Student: The target is an iron-binding zinc finger CDGSH type domain-containing protein from Pseudomonadota: MSEALVAQKGPYAVKVETGKRYTWCACGRSEGQPYCDGTHKTTDLRPVVYQAEKDTTVYFCGCKQTSTPPLCDGTHNTL

The starting minibinder is: SNGPTSEETVAEYHRALGRLAKRSPEIRREVLALLEKGIIKPDLMEAIFKRNGVSEKDVIKAVMAILFDPKRAIEVLRQ

Predicted starting complex, target first:
Amino acid sequence: MSEALVAQKGPYAVKVETGKRYTWCACGRSEGQPYCDGTHKTTDLRPVVYQAEKDTTVYFCGCKQTSTPPLCDGTHNTL
Amino acid sequence: SNGPTSEETVAEYHRALGRLAKRSPEIRREVLALLEKGIIKPDLMEAIFKRNGVSEKDVIKAVMAILFDPKRAIEVLRQ
């Protein structure tokens, strides 16, 4: 069972567009945080797709330990 | 951004939050009340900032300050 790497202890703010899909890196290994770049394939971890339902700013988890993937819930503050 | 968010960038977020609180007693009061109850929800914070006329850019900076380090955000708001 692979463990996620902490990419950063805080969120990535992303302006999302309605109808677009954003593939969040769950493993923390991606070179293109917060997004998947295929590095998860060396792990048991899999990316999470976020489909934007409105034009807004989304706060993607950077620590990869969130209880509400792919979104920041403040868990990085306990690490 | 590909790399971890720098400490200086996070400090700039907290300075932005501080400026908003200085100019708006309502922002200071409402945001501090939520944070002291342990409520860290981006949508609630954004609603407060937006109804007080804060630009989209400054809303993002202020929410990032709160998410990155809510204890520091409380300290800033109490100033």

How does it sit?

Tutor: All structures and outcomes here are computed predictions, not measurements. The binder's fourth helix lays Ile60, Val63, Met64, Leu67 and Phe68 across a surface that includes target Pro11, Thr57 and Tyr59. From the third helix, binder Pro42 and Glu46 also meet that tyrosine.

Student: The first trial is T5Y+E46F+I60Q+L67M. Binder Thr5 and Glu46 hydrogen-bond to target Gln8 and Tyr59; Ile60 rests on target Thr57, and Leu67 on target Pro11 and Tyr59. What happens?

Tutor: Predicted binding is greatly reduced, and the starting design remains the parent sequence. No reliable pose emerges. Losing hydrogen bonds and hydrophobic packing together may be responsible.

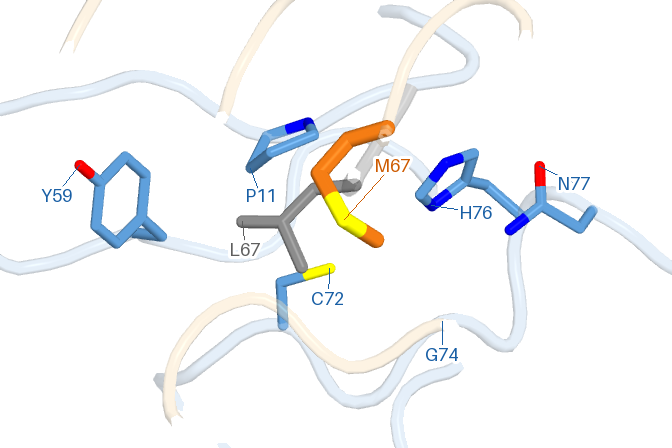
L67M near target Pro11, Tyr59 and His76, with the old side chain gray, the new one orange and target residues blue. The close-ups each come from a single predicted structure, whose polar contacts are dashed; the text goes by what most predictions agree on, which may be fewer bonds.

Student: What about D43Q+V59A+I60T+V63I? Binder Asp43 and Val59 lack steady contacts, while Ile60 and Val63 touch target Thr57 and Tyr59.

Tutor: Predicted binding is improved, making this the parent sequence. Ile63 still meets target Tyr59, but Thr60 only grazes the target and Glu46 loses its hydrogen bond. The contacts don't explain the gain.

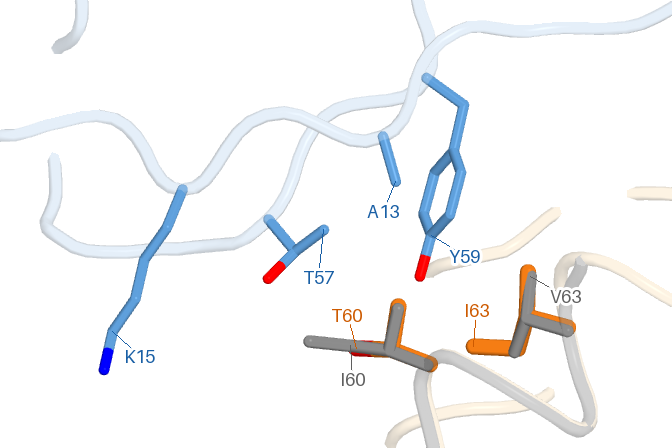
I60T+V63I beside target Ala13, Thr57 and Tyr59.

Student: P42V+I63L+L67F replaces binder residues that all lean on target Tyr59. How does it fare?

Tutor: The modelled interaction gets weaker. The replacements still touch that ring, and Phe67 also reaches target Cys72, so the problem may be fit rather than lost contact.

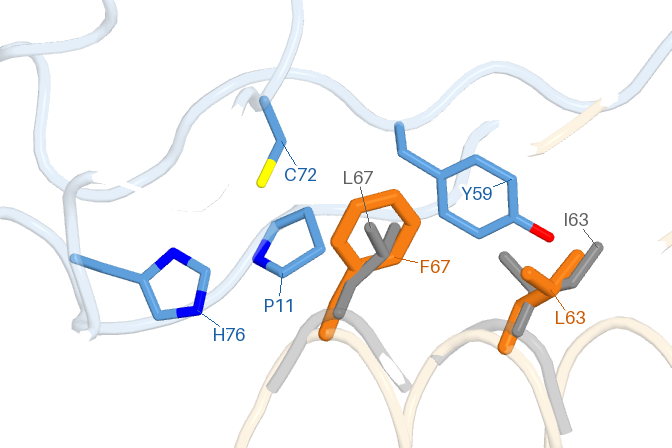
I63L+L67F with target Pro11, Tyr59 and Cys72.

Student: And E56I+L67Y+F68I? Binder Glu56 forms a salt bridge with target Lys15, and Leu67 and Phe68 cover target Pro11.

Tutor: That is computed to be highly unfavorable, with no dependable placement. Isoleucine cannot form the salt bridge, and reshaping the hydrophobic end of the helix may add to the cost.

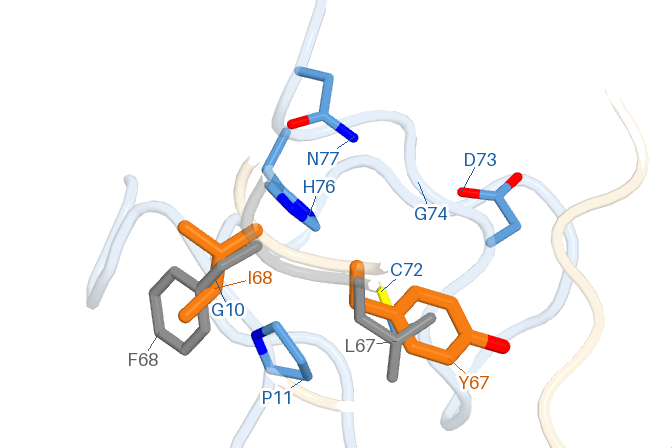
L67Y+F68I near target Gly10, Pro11 and His76.

Student: Before T5P+E46Q+I63V, binder Thr5 hydrogen-bonds to target Gln8, Glu46 brushes target Tyr59, and Ile63 presses against it. What follows?

Tutor: Predicted binding is reduced. Gln46 gains hydrogen bonds to target Thr56, Thr57 and Tyr59, but Pro5 disengages, Met64 leaves target Pro11, and Phe68 leaves target Lys9. Those losses may outweigh the gains.

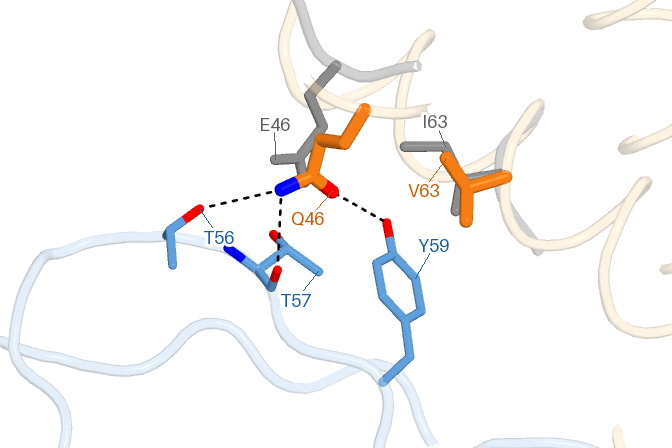
E46Q+I63V beside target Thr56, Thr57 and Tyr59.

Student: How about P4D+I63Y+L67F? Binder Pro4, in a loop, skims target Gln8, while Ile63 and Leu67 share target Tyr59.

Tutor: The modelled interaction gets much weaker, and the pose is uncertain. New aromatic rings a helical turn apart could crowd the target's tyrosine.

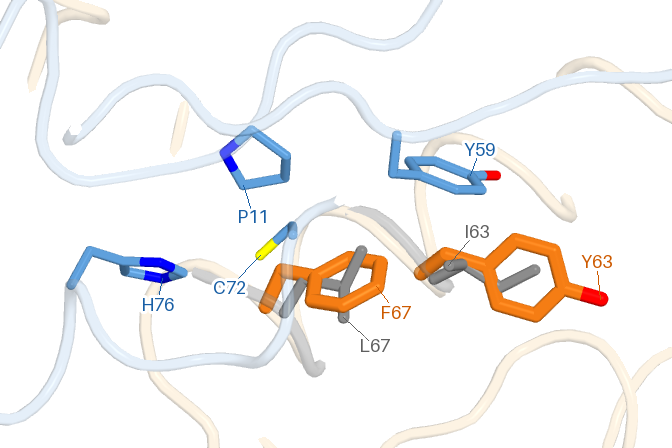
I63Y+L67F around target Pro11 and Tyr59.

Student: Take N2Q+T60I+I63V+F68I. Binder Asn2 and Thr60 make glancing contacts, Ile63 meets target Tyr59, and Phe68 lies over target Lys9, Gly10 and Pro11.

Tutor: Predicted binding is sharply reduced, without a trustworthy pose. Ile60 and Val63 restore starting residues, so suspicion falls on losing Phe68, whose flat ring may suit that target loop. The change isn't isolated, though.

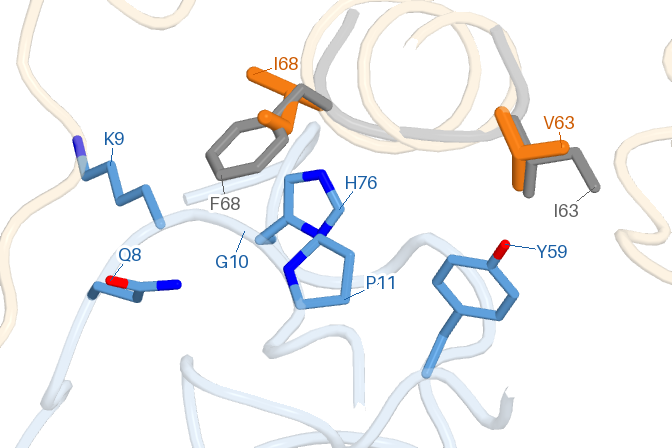
I63V+F68I with target Gly10, Pro11 and Tyr59.

Student: What of E46H+I63V+L67M? Binder Glu46 hardly reaches target Tyr59, whereas Ile63 and Leu67 sit against it.

Tutor: The modelled interaction gets stronger, and this becomes the parent sequence. His46 packs against target Thr57 and Tyr59 and hydrogen-bonds to the tyrosine, which Val63 still touches and Gln43 now joins. Met67 spans target Pro11 and His76, although Glu56 loses its salt bridge. Histidine's polar ring and methionine's flexibility plausibly improve the fit.

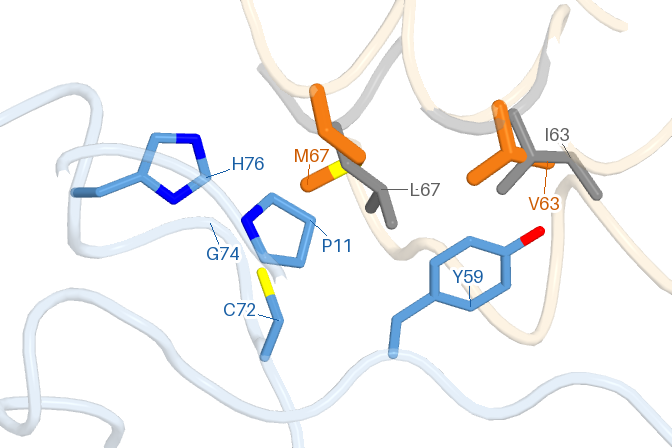
I63V+L67M beside target Pro11, Tyr59 and His76.

Student: Next is Q43K+E56H+F68W+P70E. Binder Gln43 and Glu56 hydrogen-bond to target Tyr59 and Thr57; Phe68 and Pro70 touch target Gly10 and Asn77.

Tutor: It is computed to be very unfavorable. His56 and Trp68 keep contact, but Lys43 disengages, Glu70 barely reaches the target, and His46 loses its packing. A loosened third helix may be the cause.

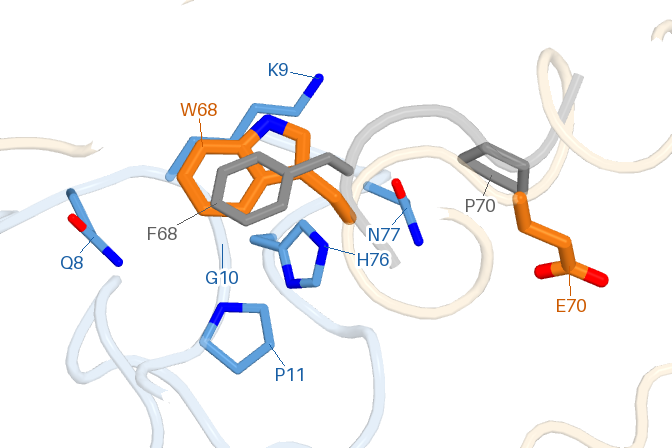
F68W+P70E near target Gln8, Gly10 and Asn77.

Student: And Q43L+E56H+M67T? Binder Gln43 and Glu56 bond to the target strand's backbone, and Met67 lies against target Pro11 and His76.

Tutor: Predicted binding is greatly reduced. Leu43 packs against the strand, but its side chain cannot hydrogen-bond. His56 only skims it, and the shorter Thr67 stops packing against target His76. Lost polar anchors and reach probably both matter.

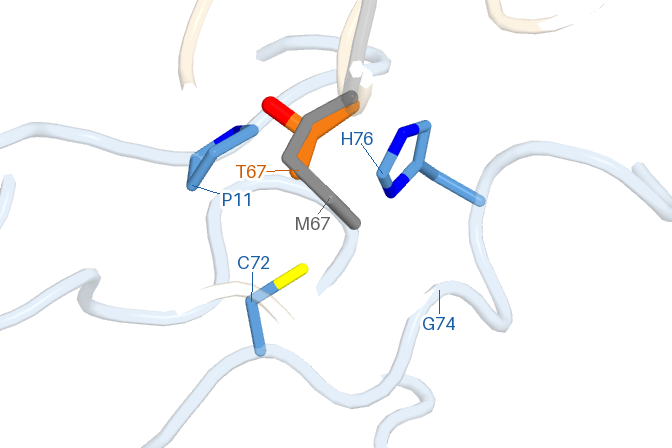
M67T with target Pro11 and His76.

Student: What does T5N+P42I+V63M+P70L do? Binder Thr5 grazes target Gln8, Pro42 and Val63 meet target Tyr59, and Pro70 meets target Asn77.

Tutor: The modelled interaction gets far weaker, with no convincing pose. Larger side chains may crowd the tyrosine, and replacing prolines may alter the binder's local shape.

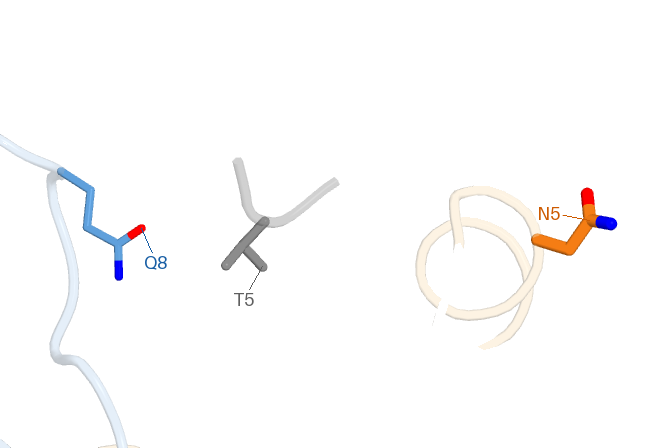
T5N near target Gln8, with the variant laid onto the earlier design's pose.

Student: Consider I40E+E56R+P70L. Binder Ile40, in a loop, brushes target Asp73 and Gly74, Glu56 bonds to target Thr57, and Pro70 rests on target Asn77.

Tutor: This is computed to be strongly unfavorable. Glu40 and Arg56 make only faint contact, and Leu70 makes none consistently. Losing Glu56's hydrogen bonds and Pro70's packing likely contributes.

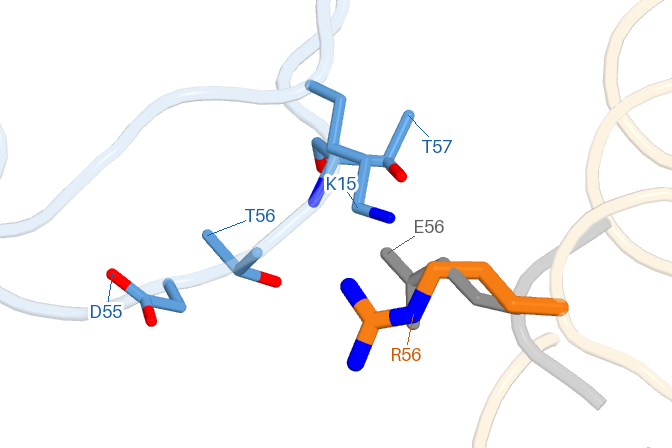
E56R beside target Asp55, Thr56 and Thr57.

Student: P42M+V63N+M64I alters binder residues that all pack around target Tyr59. What is the result?

Tutor: Predicted binding is much reduced, and the binder cannot be placed reliably. Polar asparagine and reshaped neighbors may disrupt this hydrophobic cluster.

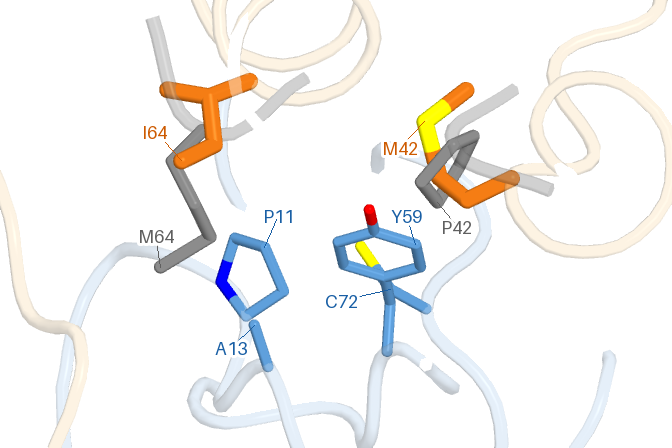
P42M+M64I near target Ala13, Tyr59 and Cys72.

Student: How about T5A+I40L+M67L? Binder Thr5 and Ile40 touch the target lightly, while Met67 covers target Pro11 and His76.

Tutor: The modelled interaction gets weaker. Ala5 bonds through its backbone to target Gln8, and Leu67 packs against target Pro11, Tyr59 and Cys72. However, binder Pro42 and Gln43 lose some packing, so methionine may suit the third helix's position better.

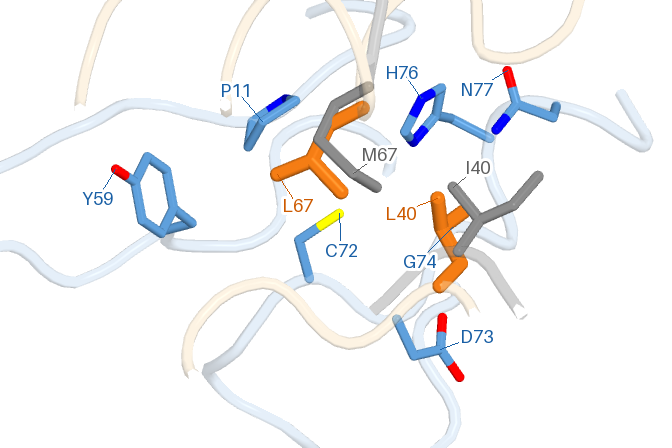
I40L+M67L with target Pro11, Cys72, Gly74 and His76.

Student: And H46E+T60I+D69S? Binder His46 engages target Tyr59, Thr60 skims target Thr57, and Asp69 has no steady partner.

Tutor: Predicted binding is reduced. Glu46 keeps the hydrogen bond but lacks histidine's packing, and Gln43 stops packing too. Ile60 meets target Thr57 and Glu56 regains its salt bridge, apparently without compensating.

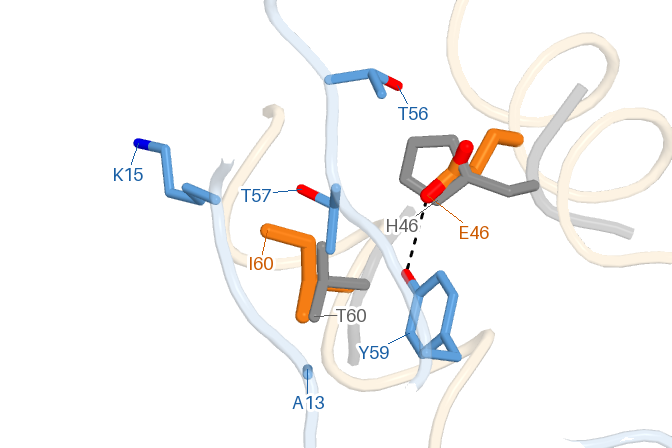
H46E+T60I beside target Thr57 and Tyr59.

Student: What about T5P+I40H+K50R? Binder Thr5 and Ile40 brush target Gln8 and Gly74, and Lys50 has no lasting contact.

Tutor: Predicted binding is improved, giving a new parent sequence. His40 forms a backbone-to-backbone hydrogen bond with target Gly74, and Phe68 regains target Pro11; Pro5 and Arg50 lack steady contacts. A better-seated loop may explain it, though no change is isolated.

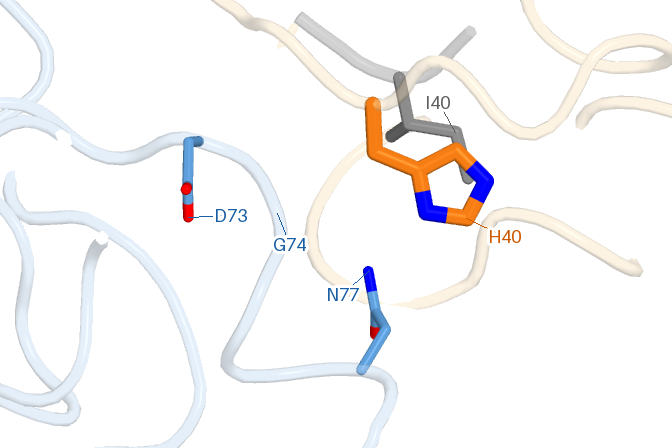
I40H near target Asp73, Gly74 and Asn77.

Student: Then P4Q+P42M+T60L? Binder Pro4 rests on target Gln8, Pro42 on target Tyr59 and Cys72, and Thr60 now hydrogen-bonds to target Thr57.

Tutor: The modelled interaction gets much weaker, leaving the pose unresolved. Leucine removes the hydroxyl, and methionine may not fit where compact proline sits.

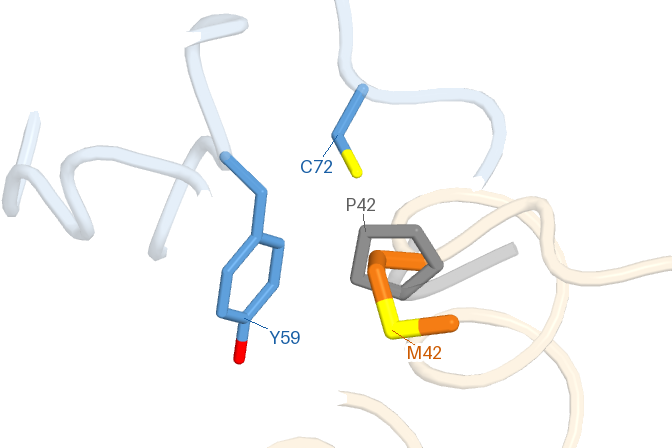
P42M beside target Tyr59 and Cys72.

Student: And N2E+Q43F+F68M? Binder Asn2 grazes the target, Gln43 bonds to the backbone of target Thr57 and Tyr59, and Phe68 covers target Gly10 and Pro11.

Tutor: That is computed to be highly unfavorable. Glu2 and Phe43 hold no steady contact, and Met68 scarcely reaches the loop. Losing both the amide's hydrogen bonds and Phe68's ring is the likely reason.

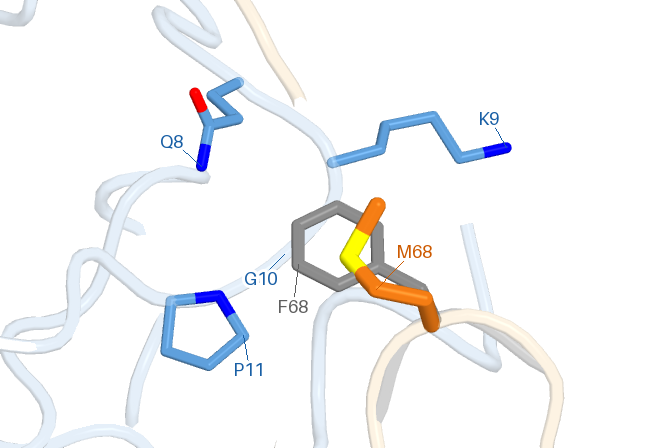
F68M with target Lys9, Gly10 and Pro11.

Student: Which design is best overall?

Tutor: The parent sequence left by T5P+I40H+K50R, whose predicted binding is greatly improved over the start, with a confidently modelled interface. It carries T5P+I40H+D43Q+E46H+K50R+V59A+I60T+L67M: SNGPPSEETVAEYHRALGRLAKRSPEIRREVLALLEKGIHKPQLMHAIFRRNGVSEKDATKAVMAIMFDPKRAIEVLRQ

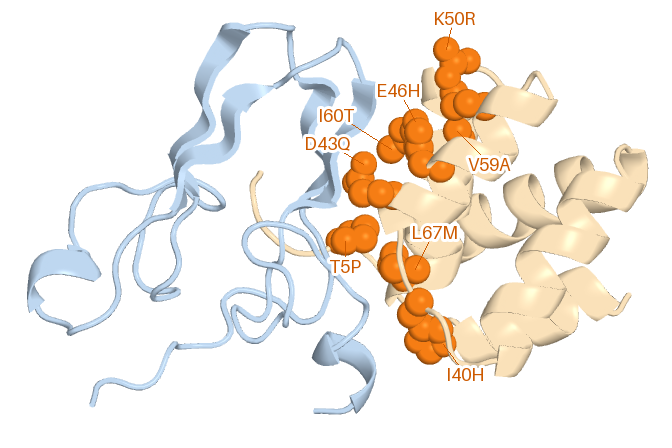
The final complex, target pale blue and binder pale orange, with side chains that differ from the start as orange spheres.

Student: What does this target want from a binder?

Tutor: The predictions favor a snug hydrophobic cluster around target Tyr59: compact Pro42, valine or isoleucine at binder position 63, and Met64. Beside it, they favor flexible Met67 and aromatic Phe68 over target Pro11, with Pro70 against target Asn77.

They also favor hydrogen-bonding side chains along the strand bearing target Thr57 and Tyr59, supplied by binder Gln43, His46, Glu56 and Thr60, plus a backbone bond from His40 to target Gly74. The salt bridge to target Lys15 appears dispensable.

They disfavor bulky or polar residues at binder position 63, replacing Pro42, Phe68 or Pro70, and giving up the hydrogen bonds of Gln43 or Glu56. Because the changes come in groups, each single-position preference remains an inference.